# Designing a minibinder against a rhodanese-like protein

The target is a rhodanese-like domain-containing protein from Bacteroidota.

Target sequence: MRNVNQEEWRELIANDSNATIIDVRTPQEWNAGIIEGSILINIQNAAGYINDVKNLNLSNNFYLYCRSGGRSQMGCQILESLGVENTFNLQGGIMMWNGKIVSSSNK

Starting binder sequence: MPSEDEEDEILYFIVQALIIVLEAERKGRVDERIRRRIRRFRREYLRYAKRYPKFARNFEDAIAMIEEFLAQ

This is the structural model for those sequences.
């Protein structure tokens, strides 16, 4: 797992045709907006999180965020335990994000 | 009712049990890294159960998951 700042995050994703972005926050938090292209999976249901990520392409590179970086770090650890080679955690979370935010209802 | 920080701490403890089991299943063995995680998890269990008694069942379920895996 790499903790990356938002500048590194944007650069890595822009150069990655196999990026999977996961917002691990709660549905209430999603209502305030998400990073464009995010898959929405609430990690507070840990068993549900595991089931949902197992249906993804685990050979992809995974880019996770939450509010401040703690929950998404746990999400990266779970993905690594499932055999994902490259996981990236957004340092400072969406709280520090100064990039594009989109509505979750238009996803 | 737990605060957001309390919910994250409880999640952290449950996730530590899950990553132990998932990694051991993926590797097909319990290596030294996994054994260190198990030892740490057992030390932390009593602290979490004492600090968060409302969630004692959740912690017991996490311990049982590890114990069941080790019994295989």
């Amino acid at each position: 797992m790499r903790n990356v700042n938002q500048e590194e995050w944007r650069e890595l994703i822009a150069n990655d045709s196999n990026a999977t972005i996961i917002d691990v926050r709660t549905p209430q938090e999603w209502n305030a907006g998400i990073i464009e292209g995010s898959i929405l999976i609430n990690i507070q249901n840990a068993a549900g999180y595991i089931n949902d990520v197992k249906n993804l392409n685990l050979s992809n590179n995974f880019y996770l965020y939450c509010r401040s970086g703690g929950r998404s770090q746990m999400g990266c650890q779970i993905l690594e335990s499932l055999g994902v080679e490259n996981t990236f955690n957004l340092q400072g979370g969406i709280m520090m994000w100064n990039g594009k935010i989109v509505s979750s209802s238009n996803k | 009712m737990p605060s957001e920080d309390e919910e994250d701490e409880i999640l952290y403890f449950i996730v530590q049990a899950l990553i132990i089991v998932l990694e051991a299943e993926r590797k097909g063995r319990v290596d030294e890294r996994i054994r260190r995680r198990i030892r740490r998890f057992r030390r932390e269990y009593l602290r979490y159960a004492k600090r968060y008694p409302k969630f004692a069942r959740n912690f017991e379920d996490a311990i049982a998951m590890i114990e069941e895996f080790l019994a295989q």

Every structure and binding effect described here is a computed prediction rather than a measurement.

## Step 1: R26Q

Would R26Q disrupt binding to the target?

Yes, predicted binding weakens. In the binder's first helix, R26 hydrogen-bonds to the backbone of target S81 and rests against L82 and G83. Glutamine only grazes S81 and G83, and binder E23 also loses its contact with S81. The shorter side chain probably cannot reach far enough to make the bond. The starting design remains the current lead.

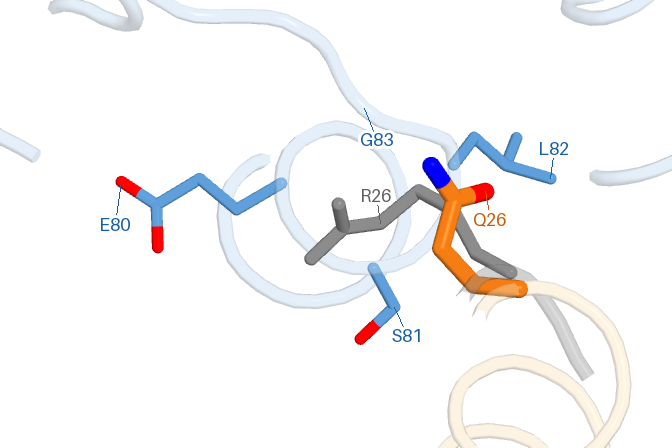
R26Q beside target E80, S81, L82 and G83, with the old side chain gray, the new one orange and target residues blue. Dashes in these pictures mark polar contacts in a single prediction; only those that persist from model to model count as bonds in the text.

## Step 2: L22W

Is L22W a help, a hindrance, or neither for binding?

A severe hindrance, by prediction. L22, in the first helix, fits against target I50, S81 and L82, a largely nonpolar patch. With tryptophan, the binder cannot be placed reliably on the target. Tryptophan is also hydrophobic, so its bulk or shape is the likely problem. L22 stays.

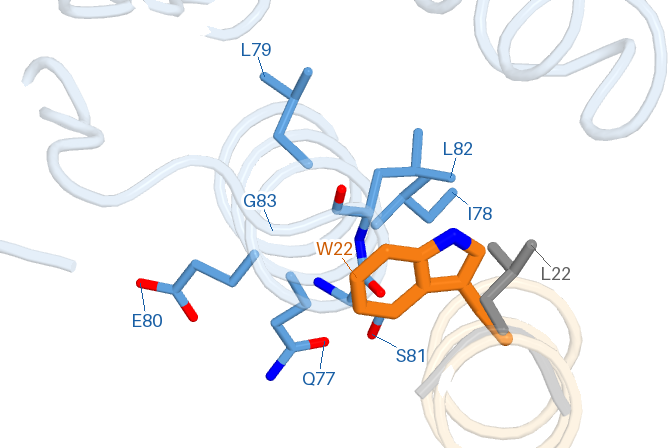
L22W laid onto the earlier design's pose, near target Q77 through G83.

## Step 3: L22H+R26Q

Does the L22H+R26Q variant hold on to the target more tightly?

Seemingly not; its predicted grip loosens greatly. No dependable bound arrangement emerges, so the new contacts are unknown. Histidine brings a polar ring where leucine meets target I50 and L82, which plausibly adds to the harm R26Q does alone. Neither substitution is kept.

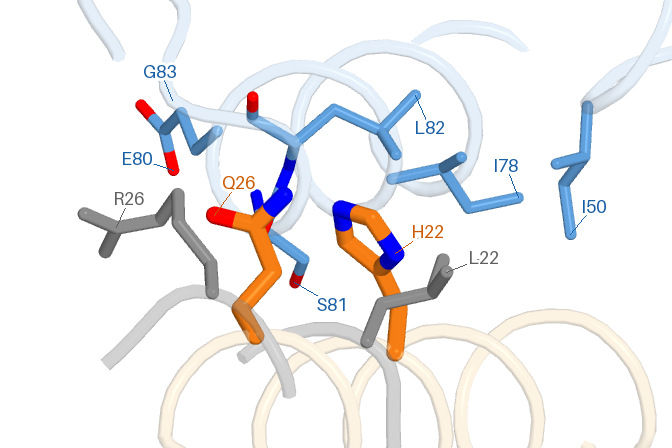
L22H+R26Q laid onto the earlier design's pose, near target I50, I78 and E80 through G83.

## Step 4: A24G

If A24G went into the binder, would the complex be more or less stable?

More stable, as modelled. Neither alanine nor glycine at this first-helix position touches the target steadily. The gains appear in the binder's third helix: N58 hydrogen-bonds to the backbone of target Q44 and leans on N45, while binder D61 hydrogen-bonds to that same N45. Glycine may let the helices settle differently, though the contacts do not show how. This variant becomes the current lead.

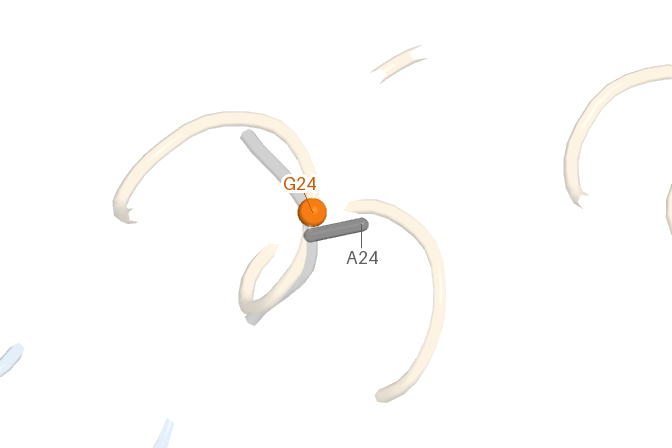
A24G, with no target residue close enough to be drawn.

## Step 5: D8Y+I19E

What is D8Y+I19E likely to do to binding?

It is predicted to diminish it sharply. Along the first helix, D8 only brushes target R71 and M74, whereas binder I19 lies against target Q77 and I78. The variant has no reliable placement. A carboxylate beside nonpolar I78 could be costly, but this step cannot separate the two substitutions. Both are dropped.

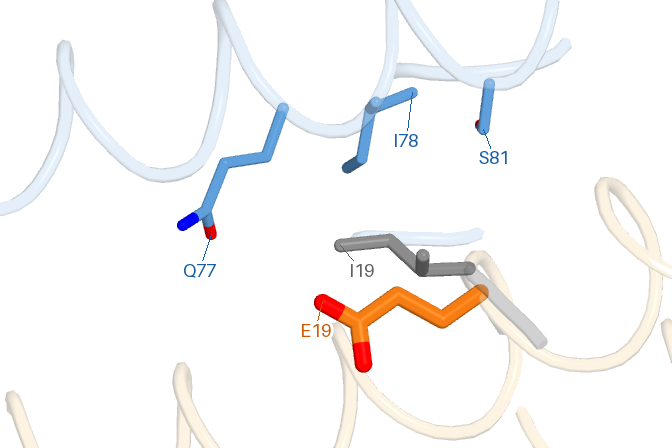
I19E laid onto the earlier design's pose, near target Q77, I78 and S81.

## Step 6: L11V

Would L11V disrupt binding to the target?

No, predicted binding looks undisturbed. Like leucine, valine at this first-helix position contacts target I43, Q44 and M74, so a smaller branched hydrocarbon apparently suffices. Binder L18 and F55 gain contacts with target A47 and Q44, respectively, while binder R26 leaves target L82 and binder D61 loses its bond to target N45. The current lead is unchanged.

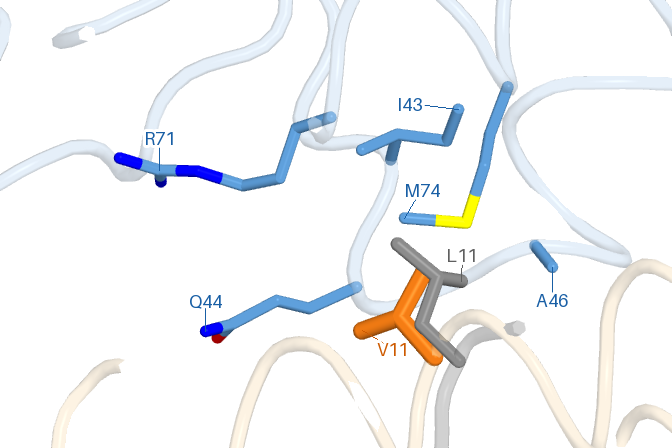
L11V among target I43, Q44, A46, R71 and M74.

## Step 7: E7Y+D8Y

What is the verdict on E7Y+D8Y: a help, a hindrance, or neither?

Neither, really, in the prediction. Two first-helix acids that scarcely reach the target give way to rings that do: Y7 lies on target Q44, and Y8 on target G70 and M74. Binder R26 loses target L82. The added contact brings no net benefit, and the pair is not kept. Tolerance of D8Y here points toward I19E as the trouble in step 5.

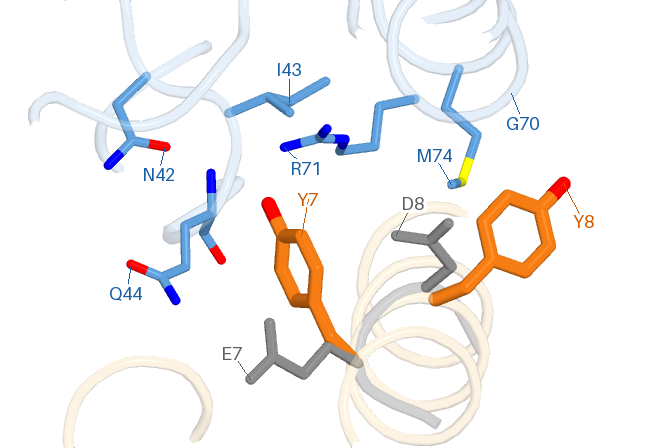
E7Y+D8Y beside target N42, I43, Q44, G70, R71 and M74.

## Step 8: Y12R+N58A

Does the Y12R+N58A variant hold on to the target more tightly?

Seemingly yes; its computed grip tightens. In the first helix, R12 touches target M74 as tyrosine does, perhaps through its hydrocarbon stem. In the third, A58 stays against target N45 but gives up the backbone bond to Q44. Binder L18 gains target A47, and binder R26 loses target L82. These exchanges do not clearly explain the gain, and neither substitution can claim it alone. Both enter the current lead.

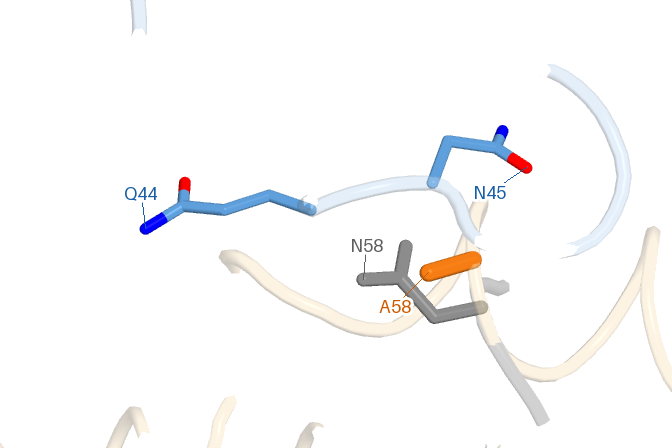
N58A beside target Q44 and N45.

## Step 9: L11A

With L11A in the binder, would the complex be more or less stable?

Far less stable, by prediction. Leucine spans target I43, Q44 and M74, and with alanine the binder finds no well-defined position. Since valine is tolerated, a lone methyl group probably leaves too much of this patch uncovered. L11A is set aside.

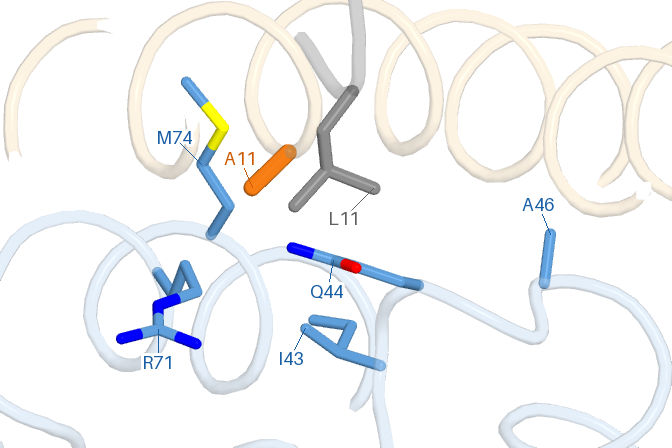
L11A among target I43, Q44, A46, R71 and M74.

## Step 10: L11V+F41H

What is L11V+F41H likely to do to binding?

It is expected to enhance it. V11 keeps target Q44 and M74 but not I43. Position 41, in the binder's second helix, makes no lasting target contact with either side chain. Binder E23 now touches and hydrogen-bonds to target S81, while binder I19 loses target I78. L11V alone is neutral in step 6, which hints at an indirect role for F41H, but the background has changed since then. Both join the current lead.

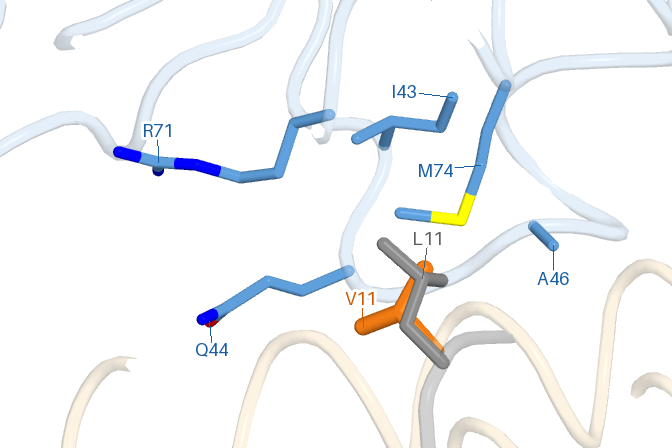
L11V beside target I43, Q44, A46, R71 and M74.

## Step 11: D8N

Would D8N disrupt binding to the target?

No, modelled binding is about the same. In the current lead, D8 lies against target R71 and forms a salt bridge with it. Neutral asparagine keeps the contact without the charge pairing, which suggests that this bridge contributes little. D8 is retained.

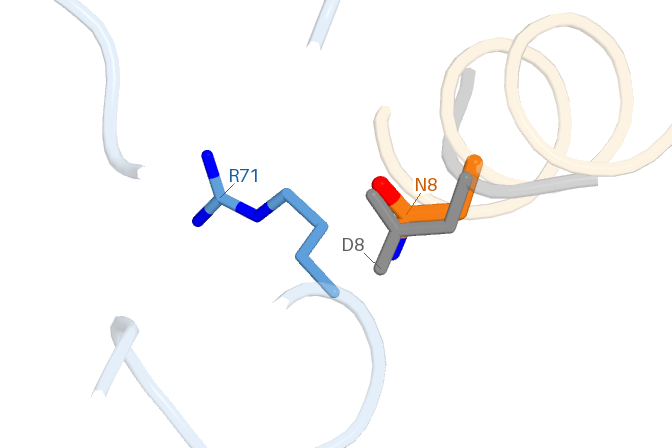
D8N beside target R71.

## Step 12: R26K

Does R26K help binding, hinder it, or do neither?

Neither, as computed. Lysine makes the same hydrogen bond to the backbone of target S81. Read alongside R26Q, this suggests that the position suits a long, positively charged donor, whether arginine or lysine. The current lead keeps R26.

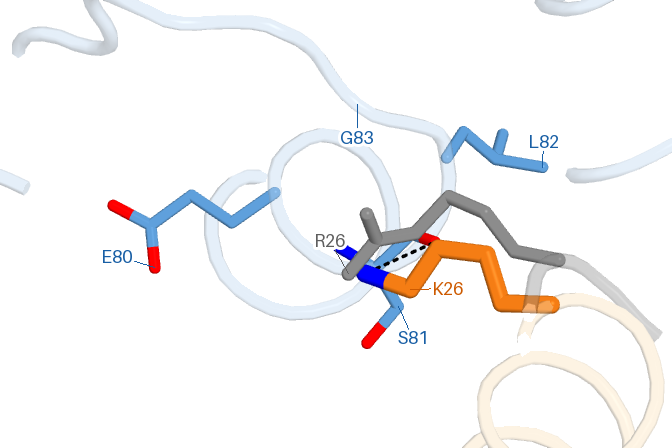
R26K beside target E80, S81, L82 and G83.

## Step 13: E23I+A62L

Does the E23I+A62L variant grip the target more tightly?

Seemingly not; its predicted hold is much looser. Isoleucine cannot reproduce the side-chain hydrogen bond from E23 to target S81. In the third helix, A62 just skims target A47, and leucine might crowd that spot. With no trustworthy structure for the complex, either explanation remains possible. Both substitutions are discarded.

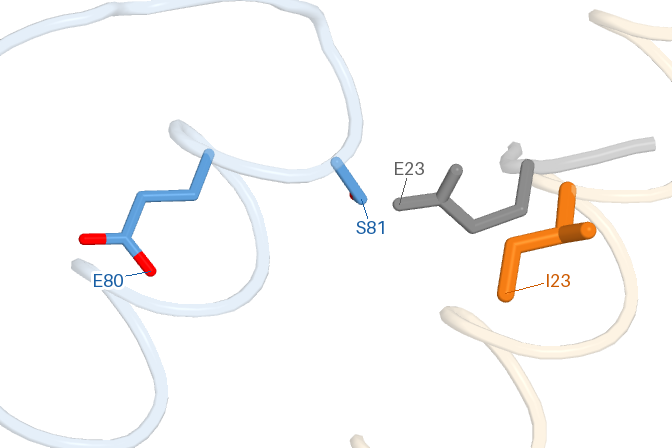
E23I beside target E80 and S81.

## Step 14: E25K

If E25K went into the binder, would the complex be more or less stable?

About equally stable, by prediction. E25, in the first helix, hardly meets target K54. Lysine puts a like charge near it, while binder V11 picks up target I43. Any repulsion seems mild, perhaps because both lysines are flexible. E25 stays.

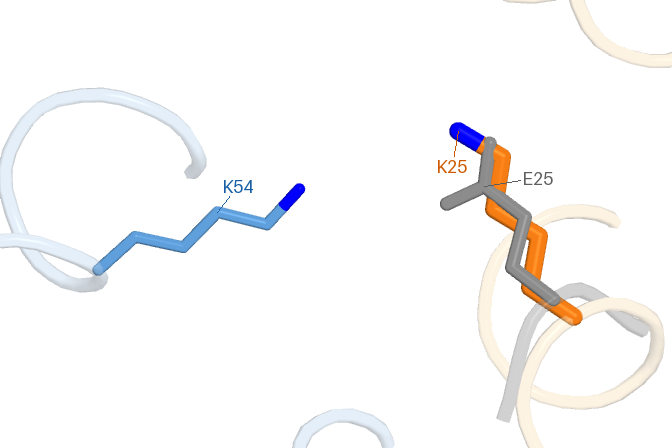
E25K beside target K54.

## Step 15: R35K

What is R35K likely to do to binding?

Likely nothing, according to the prediction. This second-helix position stays positively charged and has no steady contact with the target either way. Binder V11 gains target I43 and binder R26 gains target G83, without evident benefit. The current lead stands.

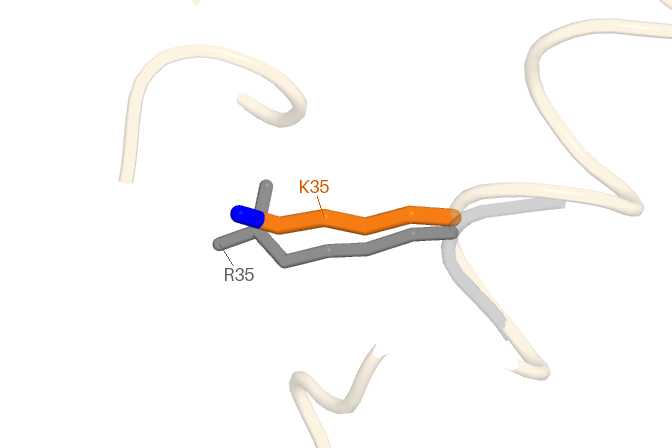
R35K, with no target residue near enough to be drawn.

## Step 16: V11M+L18F

Would V11M+L18F disrupt binding to the target?

Yes, predicted binding is badly disrupted. Both first-helix positions keep their partners: target Q44 and M74 for M11, and target A46, A47 and I50 for F18. Yet binder R12, F55 and A58 lose target M74, Q44 and N45, respectively, although binder R26 gains target G83. One or both larger side chains may prop the surfaces apart. Neither is carried forward.

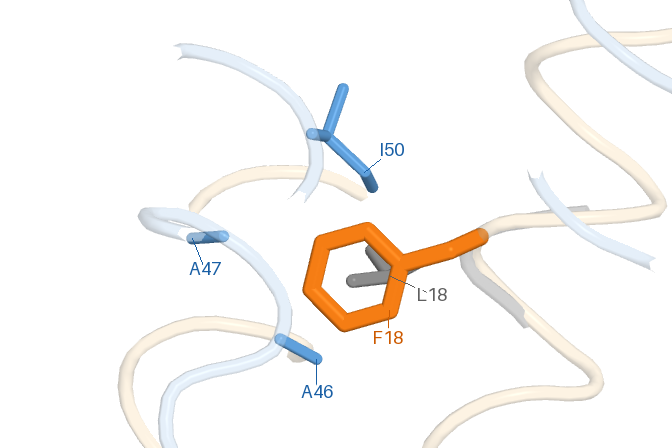
L18F against target A46, A47 and I50.

## Step 17: V11I+L22N

Is V11I+L22N a help, a hindrance, or neither?

A large hindrance, as modelled. I11 keeps target Q44 and M74 and adds R71. N22 hydrogen-bonds to target S81 and still touches L82, but loses I50. Binder E23 gives up its own bond to S81, while binder I19 and R26 gain target S81 and G83, respectively. Given the other results at position 22, losing leucine's nonpolar fit is the likelier cause, though it is not isolated. The pair is dropped.

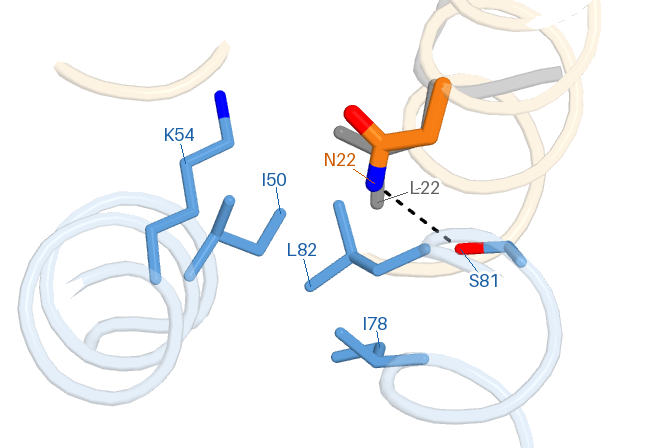
L22N among target I50, K54, I78, S81 and L82.

## Step 18: L22K+R26F

Does the L22K+R26F variant hold on to the target more tightly?

Seemingly not; its computed grip is far weaker. No reliable bound position is found. Lysine would bring a charge to target I50 and L82, and phenylalanine has no side-chain donor for the backbone of target S81. Either could account for the loss, and neither is kept.

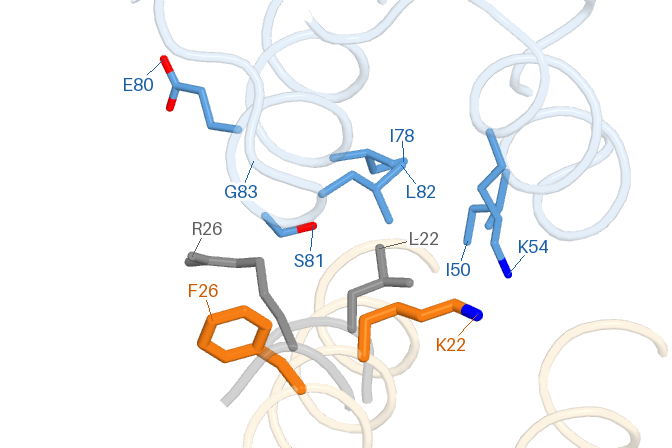
L22K+R26F near target I50, K54, I78 and E80 through G83.

## Step 19: R26W+M65L

With R26W+M65L in the binder, would the complex be more or less stable?

Much less stable, by prediction. W26 rests on target G83 without the bond to S81. In the third helix, M65 reaches target A47 and I50, but leucine reaches only A47. Binder I19 and E23 also lose their packing against target Q77 and S81, respectively. The missing bond and the reduced cover of I50 may both matter. The current lead is unchanged.

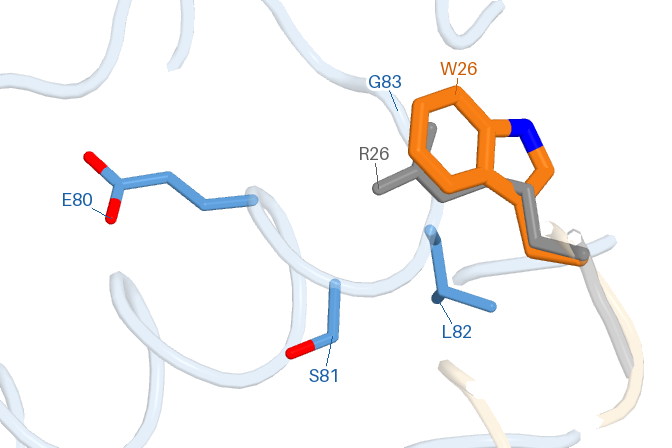
R26W beside target E80, S81, L82 and G83.

## The resulting design

The best design comes from step 10 and carries L11V+Y12R+A24G+F41H+N58A. It is predicted to bind far better than the starting design, and its interface is modelled with confidence.

Final binder sequence: MPSEDEEDEIVRFIVQALIIVLEGERKGRVDERIRRRIRRHRREYLRYAKRYPKFARAFEDAIAMIEEFLAQ

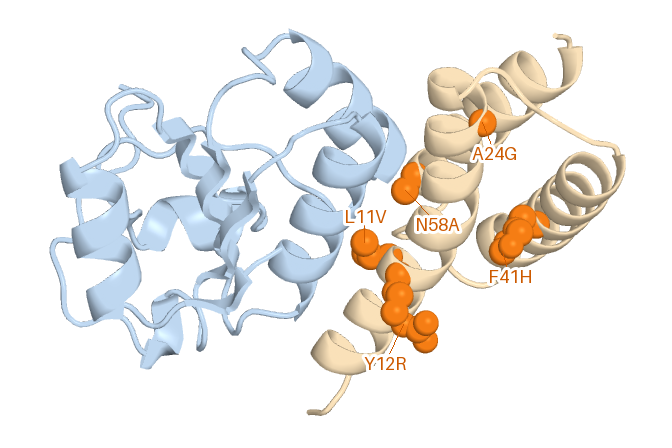
The whole final complex, with the target pale blue, the binder pale orange and side chains that differ from the start as orange spheres.

## What this target wants from a binder

The predictions favor a stripe of medium-sized aliphatic side chains along the first helix. Binder V11 covers target Q44 and M74, V15 covers target M74 and I78, L18 covers target A46, A47 and I50, I19 meets target Q77, and L22 fits against target I50, S81 and L82. Position 11 accepts valine or leucine, whereas every variant that replaces L22 fares far worse.

Around this stripe, they favor arginine or lysine at position 26 to bond with the backbone of target S81, a residue that binder E23 also engages. In the best design, binder R12 and F55 lean on target M74 and Q44, respectively, binder A58 and D61 meet target N45, and binder M65 spans target A47 and I50. Binder E4 forms salt bridges with target R67 and R71, but its importance is untested. Binder positions 7, 8, 25 and 35 tolerate some change, and G24 and H41 show that useful steps can involve residues with no steady target contact.

The predictions argue against alanine at binder position 11, tryptophan at 22 and glutamine at 26. From paired substitutions only, they also discourage polar or charged residues at 22, an acid at 19, aromatic rings at 26, enlarging 11 and 18 together, E23I with A62L, and M65L with R26W.